The target is a bacterial oxidoreductase.

Target sequence: MPDTLPLKDKIAFISGASRGIGAATAKALASKGAHAILSARTISGLEKTHDEIVAAGGAATIMPLDFKKEAHLDALGPTIFERFGQLDILIGNAASLGGLRPIGHTSPKVWEDTFKVNVHANYALIRTLDPLLRQSEAGRAVFISSQMAQFAEPFWGLYAATKTALNAMVLTYAAETVSPNLKANLFDPGTVNTKMLEEAYPGGYPDEQDLIDIKVVANKIVDCCLPDFVEHGKIIRAH

Starting nanobody, numbered sequentially: DVQLQASGGGSVQAGGSLRLSCVASQNISRFFNLGWYRQVPGSQRERVALIAILLIHYAGSVEGRFTISRDNAKNSIYLQMNNLKPEDSAVYYCRALDVRNYWGQGTQVTVSS

This is the structural model for those sequences.
């Protein structure tokens, strides 16, 4: 008999859960039995994702958080332990595009803020949540990366630099992980119709045939979180 | 199951104060998110204040005038409303959420000019 709730009793933390890939992934995890802890800055978006999960019979908790504020992130691990006693799944999805400009014309503030969200926040998540993930019988950490980390594309330099740094950090974290139960990977979602894509292409993305269905992407991310998943220290691609 | 009982509404002159209370049937220390919302007939329910686990949020229209608090020993959530304005008139609802949404029944606040 197939297991319809393979993530029953698992606790998942999803950053950037108010919309886009984060919201879709949180709903998919909850549909498999996980309790989804939904985190983002936008409270209304978190409430929407929460209400959709609950209406579908799933379990969720909102945890509004500004990923540029390191002190808030430092409290996260102790807080999750106090309230849930465990953490099994980490989805590091929150990201900022930072605008598309030549590297030499990007303001220092925009540069710093984009790194805070895309890199520093994920480092803080690893630092505060790693102890909980190691205690899980099947710990899973998945960080949402980008194909832009693998190509030199004009105007994408800030975003690409942050995703390249993220790749290096997570691959190193995976290499340092000696526990056989904890698997850490990056996930490249390809091109998905999200608010970030709209920011990158205000007139519309020109190659609509290249868009990947967000539900397909979310389901593939959930596959990386299953107890029988075997990959470790990889960049896993939707495409 | 959690039951929420809201009280403290009433009529007050502009510039006045009211304190809303919401008593829970279970220990509220277990809830991550406790809030007050309001609704004027014909409008959507609006978030007024939210205690979240790592922050407290206020709607811009009430910031500096309203204060949300919790008293875990009394299983209670409060909304202190100062310097009330006629536009604050609404039905106010408390909310507790964890795995599910729990809503109190509304309490009417009426502010006369």
């Amino acid at each position: 008999m197939p297991d319809t709730l393979p993530l029953k009793d698992k606790i998942a933390f999803i950053s950037g859960a108010s919309r886009g890939i984060g919201a879709a992934t949180a709903k998919a995890l909850a549909s498999k039995g996980a309790h989804a802890i939904l985190s983002a800055r936008t409270i209304s978006g978190l409430e929407k994702t929460h209400d959709e999960i609950v209406a579908a019979g799933g379990a969720a908790t909102i945890m509004p958080l500004d990923f540029k504020k390191e002190a808030h992130l430092d409290a996260l691990g102790p807080t999750i332990f106090e309230r849930f006693g465990q953490l099994d799944i980490l989805i590091g999805n929150a990201a900022s595009l930072g605008g598309l400009r030549p590297i030499g014309h990007t303001s220092p503030k925009v540069w710093e803020d984009t790194f805070k969200v895309n890199v520093h926040a994920n480092y803080a998540l690893i630092r505060t949540l790693d102890p909980l993930l190691r205690q899980s019988e099947a710990g899973r950490a998945v960080f949402i990366s980008s194909q832009m980390a693998q190509f030199a594309e004009p105007f994408w330099g800030l975003y690409a630099a942050t995703k390249t740094a993220l790749n290096a950090m997570v691959l190193t974290y995976a290499a340092e992980t000696v526990s056989p139960n904890l698997k850490a990977n990056l996930f490249d979602p390809g091109t998905v119709n999200t608010k970030m894509l709209e920011e990158a292409y205000p007139g519309g993305y020109p190659d609509e045939q290249d868009l990947i269905d967000i539900k397909v992407v979310a389901n593939k991310i959930v596959d990386c979180c299953l107890p029988d998943f075997v990959e470790h220290g990889k960049i896993i691609r939707a495409h | 199951d959690v039951q929420l009982q809201a009280s403290g509404g009433g009529s007050v002159q502009a510039g006045g104060s009211l304190r809303l209370s919401c008593v829970a049937s279970q220990n509220i220390s277990r809830f991550f998110n406790l809030g007050w919302y309001r609704q004027v007939p014909g409008s959507q329910r609006e978030r007024v204040a939210l205690i979240a686990i790592l922050l407290i949020h206020y709607a811009g229209s009430v910031e500096g005038r309203f204060t949300i608090s919790r008293d875990n020993a009394k299983n209670s959530i409060y909304l202190q409303m100062n310097n009330l304005k006629p536009e604050d008139s609404a039905v106010y609802y408390c909310r507790a959420l964890d795995v599910r949404n729990y809503w109190g029944q509304g309490t009417q606040v009426t502010v006369s000019s």

Every structure and binding effect here is a computer prediction, not a measurement.

Q: What happens with L54A and V99I? The binder's L54, in CDR2, touches target L65 and L76, while V99, in CDR3, touches target A59.

A: The design is far less likely to bind, by the model, and no reliable pose emerges. Alanine may give up useful hydrophobic contact, or isoleucine may fit poorly at 99.

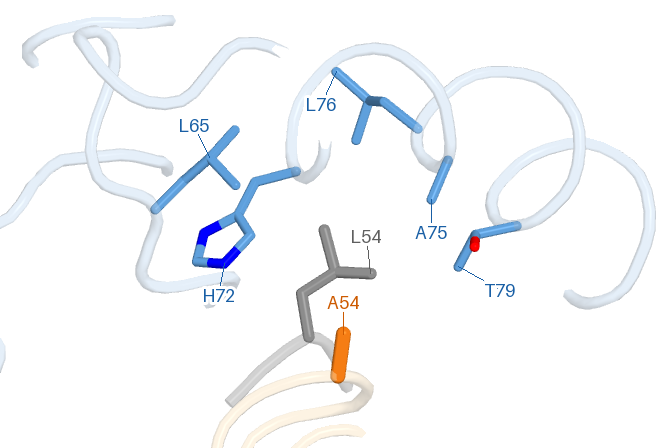
L54A laid onto the earlier pose near target L65 and L76, with the old side chain gray, the new one orange and target residues blue. Here and below, any dashes link polar atoms that lie close in one sampled model; the discussion ignores those that don't recur across predictions.

Q: What about F32H with I53S? In CDR1, F32 lies against target T61, R83 and F84; in CDR2, I53 meets target M63 and T79.

A: Predicted binding is weaker. H32 keeps the same neighbors and adds a hydrogen bond to R83, but S53 loses T79. One new polar bond apparently cannot repay the lost hydrophobic surface.

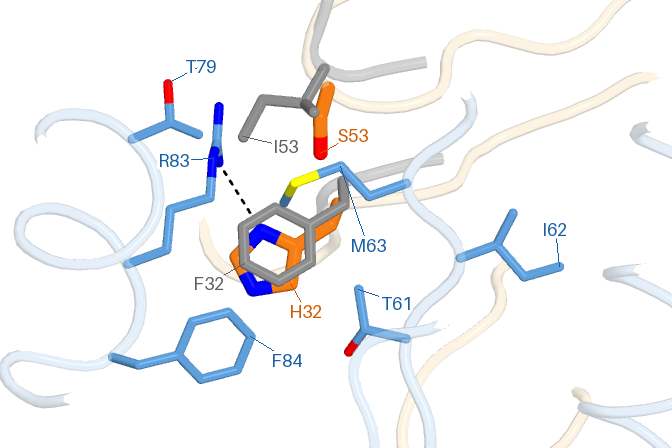
F32H and I53S with target T61, M63, T79, R83 and F84.

Q: How do L54R and V99A fare, replacing the leucine on target L65 and L76 and the valine on target A59?

A: This design is predicted to bind more weakly. R54 rests only on target A75, and A99 merely grazes the area around A59. A charged side chain probably suits the two target leucines poorly.

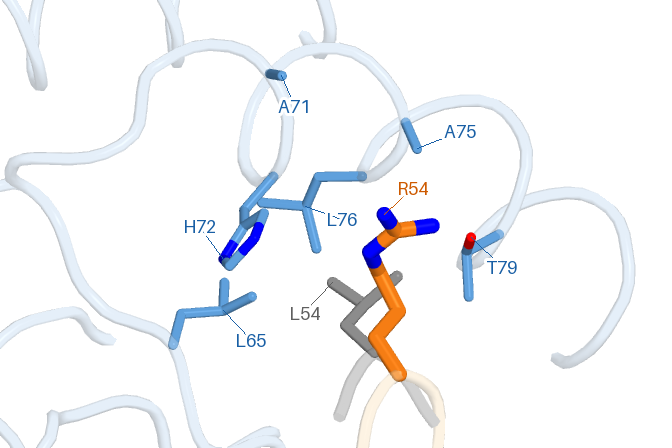
L54R near target L65, A75 and L76.

Q: In CDR3, L97 touches target H50 and N101 hydrogen-bonds to target D51. What do L97M and N101S do?

A: Predicted binding is about the same, so the starting design stays. M97 reaches target I62 as well as H50, while the short S101 makes no lasting contact. A gain and a loss may cancel, or both may matter little.

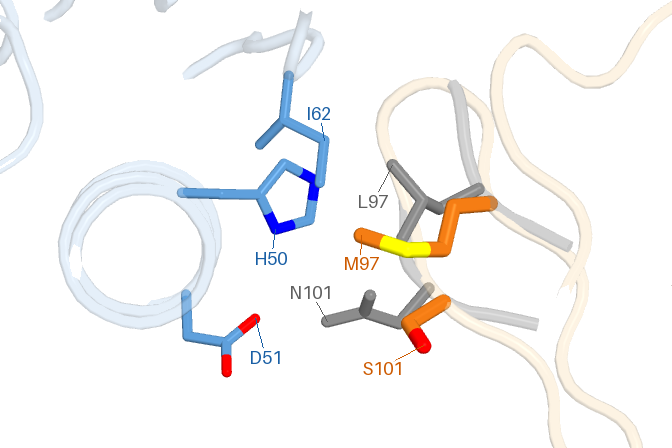
L97M and N101S with target H50, D51 and I62.

Q: What if N101S, at the D51 contact, comes with N33D? The binder's N33, in CDR1, touches target I62 and hydrogen-bonds to its backbone.

A: Binding becomes far less likely, by the model, with no dependable pose. Since N101S was tolerated alongside L97M, suspicion falls on N33D. Aspartate cannot donate a hydrogen bond as asparagine's amide can, and it would put a charge against I62.

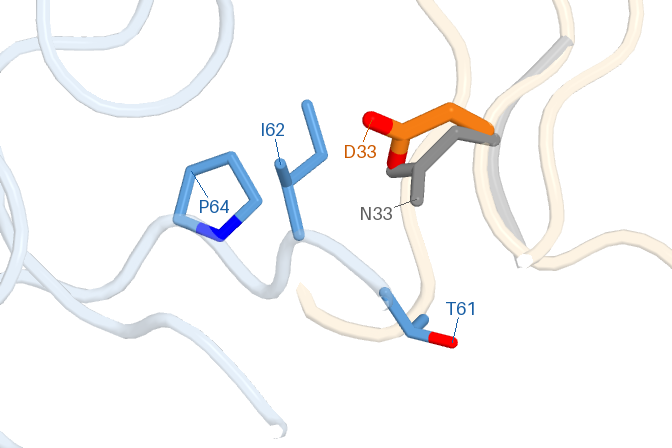
N33D laid onto the earlier pose, near target T61, I62 and P64.

Q: How about I28F, N33S and L97M? I28, in CDR1, has no lasting target contact, N33 bonds to target I62, and L97 touches target H50.

A: The model again finds binding far less likely and settles on no clear pose. Serine may be too short to keep the backbone bond, though three simultaneous changes leave the cause open.

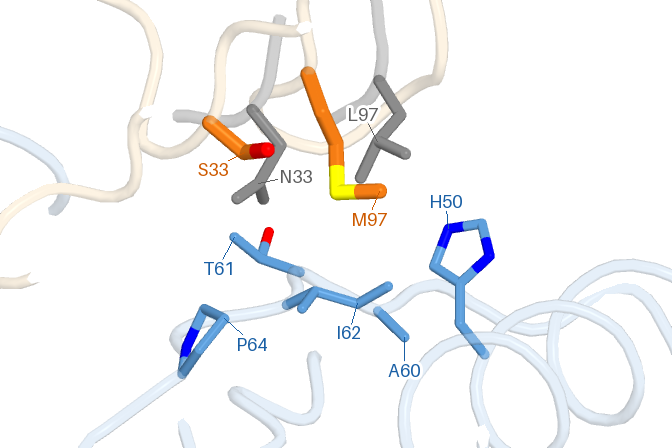
L97M and N33S near target H50 and I62.

Q: What follows from L54I and L97R, where the leucines touch target L65 and L76, and target H50, respectively?

A: The design is predicted to bind more weakly. I54 adds target H72, A75 and T79, while R97 forms salt bridges with target E47 and D51, bonds to H50 and touches I62. However, the binder's F32 shifts off R83 and F84, and N33 loses its backbone bond. The new contacts seem to come at the expense of more valuable ones.

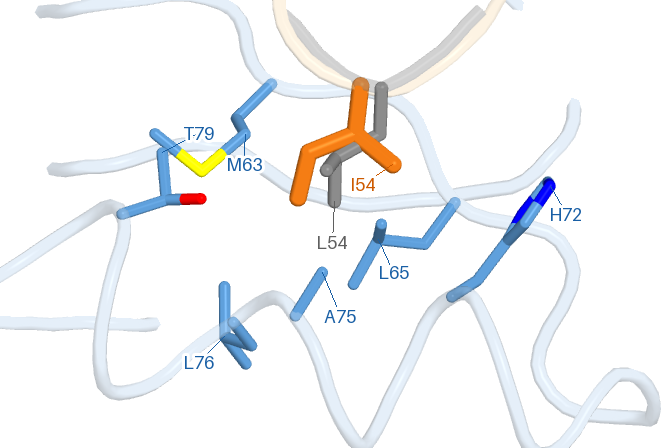
L54I among target L65, H72, A75, L76 and T79.

Q: What do F32T, I53Y and V99Q bring? F32 covers target T61, R83 and F84, I53 meets M63 and T79, and V99 touches A59.

A: By the model, this design is much less likely to bind, and it has no trustworthy pose. Three hydrophobic contacts change shape and polarity at once, so no single change can be blamed.

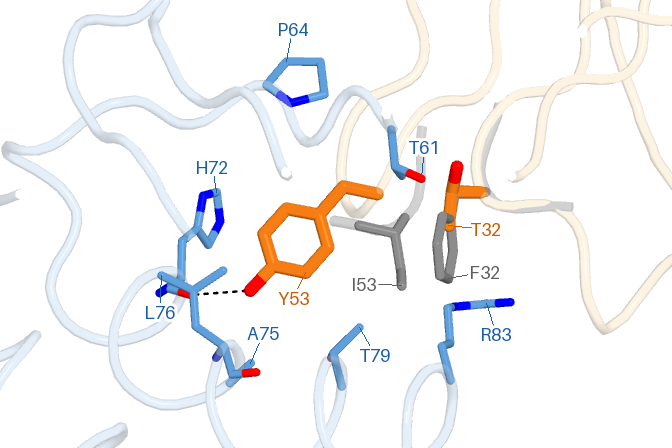
I53Y and F32T near target T61, T79 and R83.

Q: And L97M with V99A, at the contacts with target H50 and A59?

A: The pair is predicted to bind more tightly and becomes the best design so far. M97 touches both H50 and I62, and A99 still reaches A59. Flexible methionine may fill its space better while alanine lets the loop sit comfortably, but neither change is tested alone.

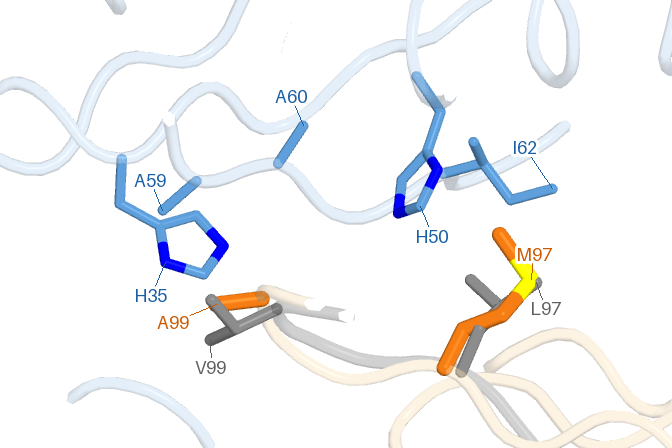
V99A and L97M with target H50, A59 and I62.

Q: With M97 and A99 in place, what do S29D, A52G and L55V do? S29, in CDR1, grazes target R83; A52 and L55, in CDR2, both rest on target P64.

A: Predicted binding is much weaker, and the changes are dropped. D29 still only grazes R83, forming no salt bridge. G52 loses steady contact, and V55 just brushes target H72. Uncovering the P64 ring from both positions is a plausible cause.

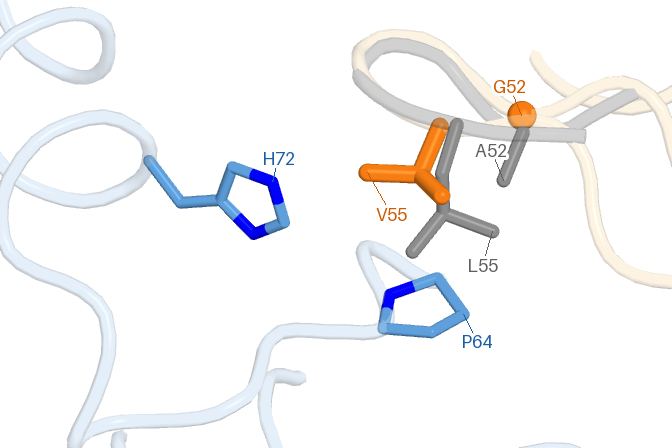
L55V and A52G near target P64 and H72.

Q: What comes of F32M and A99H, given that F32 lies on target T61, R83 and F84, and A99 on target A59?

A: The prediction hardly moves, and the best design so far stands. Both new residues keep those contacts. Position 32 seems to accept another large hydrophobic side chain, and 99 need not be tiny.

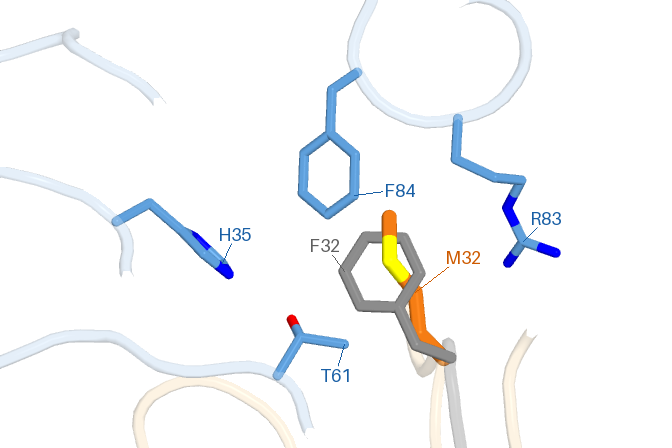
F32M beside target T61, R83 and F84.

Q: How do N33Y, I53S and N101H turn out? N33 bonds to the backbone of target I62, I53 now touches target T79, and N101 bonds to target D51.

A: The design is far less likely to bind, by the model, and lacks a reliable pose. Tyrosine may be too bulky to preserve the backbone bond, though the other changes could contribute. All three replacements of N33 have come with a lost pose.

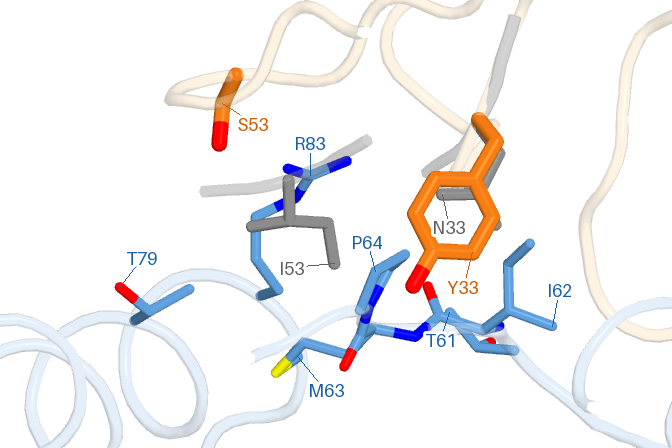
N33Y and I53S laid onto the earlier pose, near target I62, M63 and T79.

Q: What about I28F with L55I? I28 makes no steady contact, and L55 rests on target P64.

A: Tighter binding is predicted, making this the best design so far. F28 still has no steady contact and I55 stays on P64, so their own contacts do not explain the gain. Elsewhere, the binder's I53 trades target T79 for T61, and the backbone of its D98 bonds to target H50, suggesting that the loops settle differently.

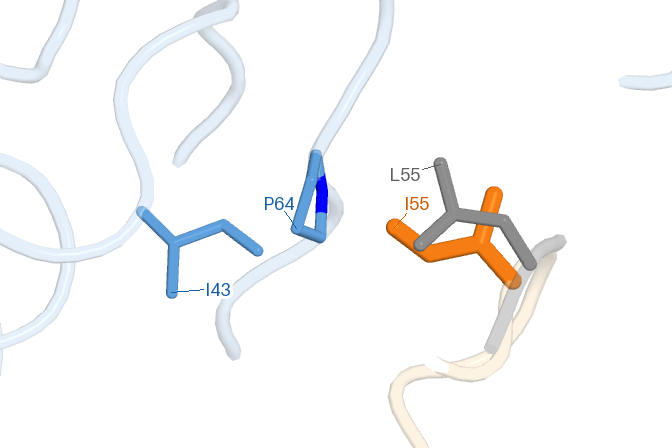
L55I near target I43 and P64.

Q: Keeping F28 and I55, what happens with A99I and R100W in CDR3? A99 touches target A59, and R100 brushes target V54.

A: The design is predicted to bind far more weakly and is set aside. I99 keeps A59 and W100 leans on V54, but the binder's framework Y37 stops packing against target E47. The added bulk may displace the nanobody. Since histidine was tolerated at 99, any trouble with isoleucine may lie in its branching.

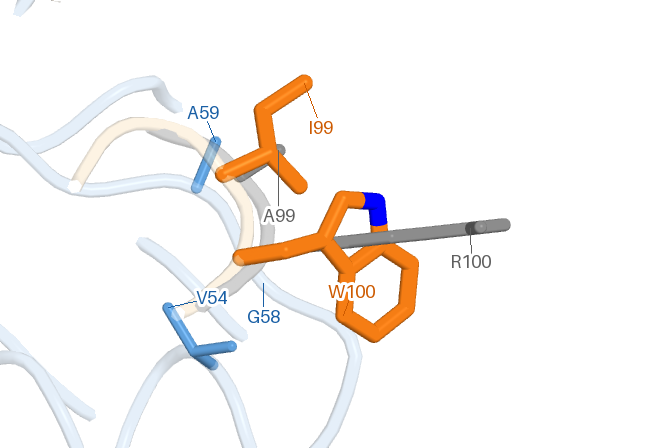
A99I and R100W with target V54, G58 and A59.

Q: What do L54F, I55V and R100G do? The binder's L54 now touches target M63, L65 and T79, I55 rests on P64, and R100 brushes target V54.

A: The model predicts tighter binding, and all three are kept. F54 spreads over target M63, L65, H72, A75 and L76, V55 retains P64, and G100 only grazes the target. The binder's I53 returns from T61 to T79, F32 gains M63, and the backbone of R30 bonds to R83. The aromatic ring plausibly fills this largely hydrophobic patch better, though its share is not isolated.

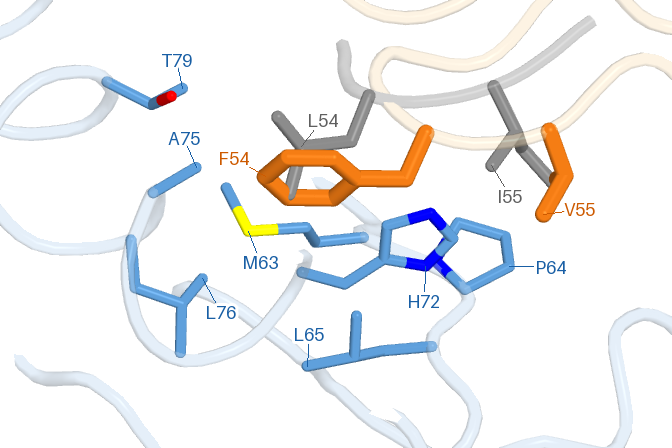
L54F and I55V with target M63, P64, L65, H72, A75 and L76.

Q: Which design is best overall?

A: This last one, carrying I28F, L54F, L55V, L97M, V99A and R100G. It has a confidently modelled interface and is predicted to bind far more tightly than the start.

Final sequence: DVQLQASGGGSVQAGGSLRLSCVASQNFSRFFNLGWYRQVPGSQRERVALIAIFVIHYAGSVEGRFTISRDNAKNSIYLQMNNLKPEDSAVYYCRAMDAGNYWGQGTQVTVSS

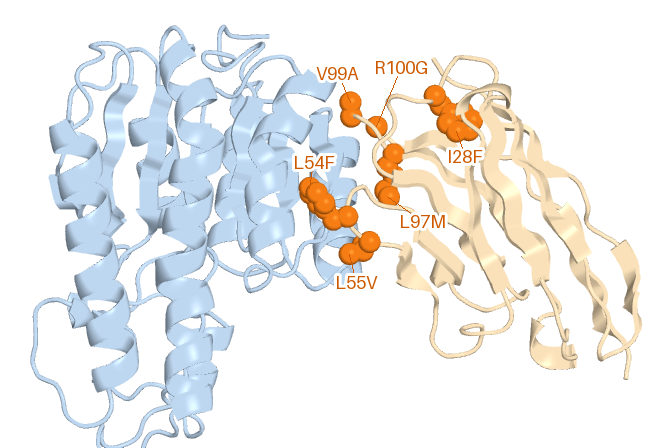
The final complex, with the target pale blue, the binder pale orange and changed side chains as orange spheres.

Q: What does this target want from a binder?

A: The predictions favor hydrophobic cover over target T61 to L65 and the neighboring helix. That means phenylalanine or methionine at binder position 32, isoleucine at 53, phenylalanine at 54, and alanine at 52 with an aliphatic residue at 55 against P64. They also favor N33 for its bond to the backbone of target I62, methionine at 97 against H50 and I62, and small residues at 99 and 100, with A99 bonding backbone to backbone with target A60.

The binder's Y37, R47 and R95, never varied, engage target E47. R95 and N101 meet target D51, and D98 pairs with target R83.

Designs fare worse in the predictions when they replace N33, uncover P64, put serine at 53, alanine or arginine at 54, or isoleucine at 99, or gain salt bridges while dislodging CDR1. Because every design combines changes, these remain inferences about individual positions.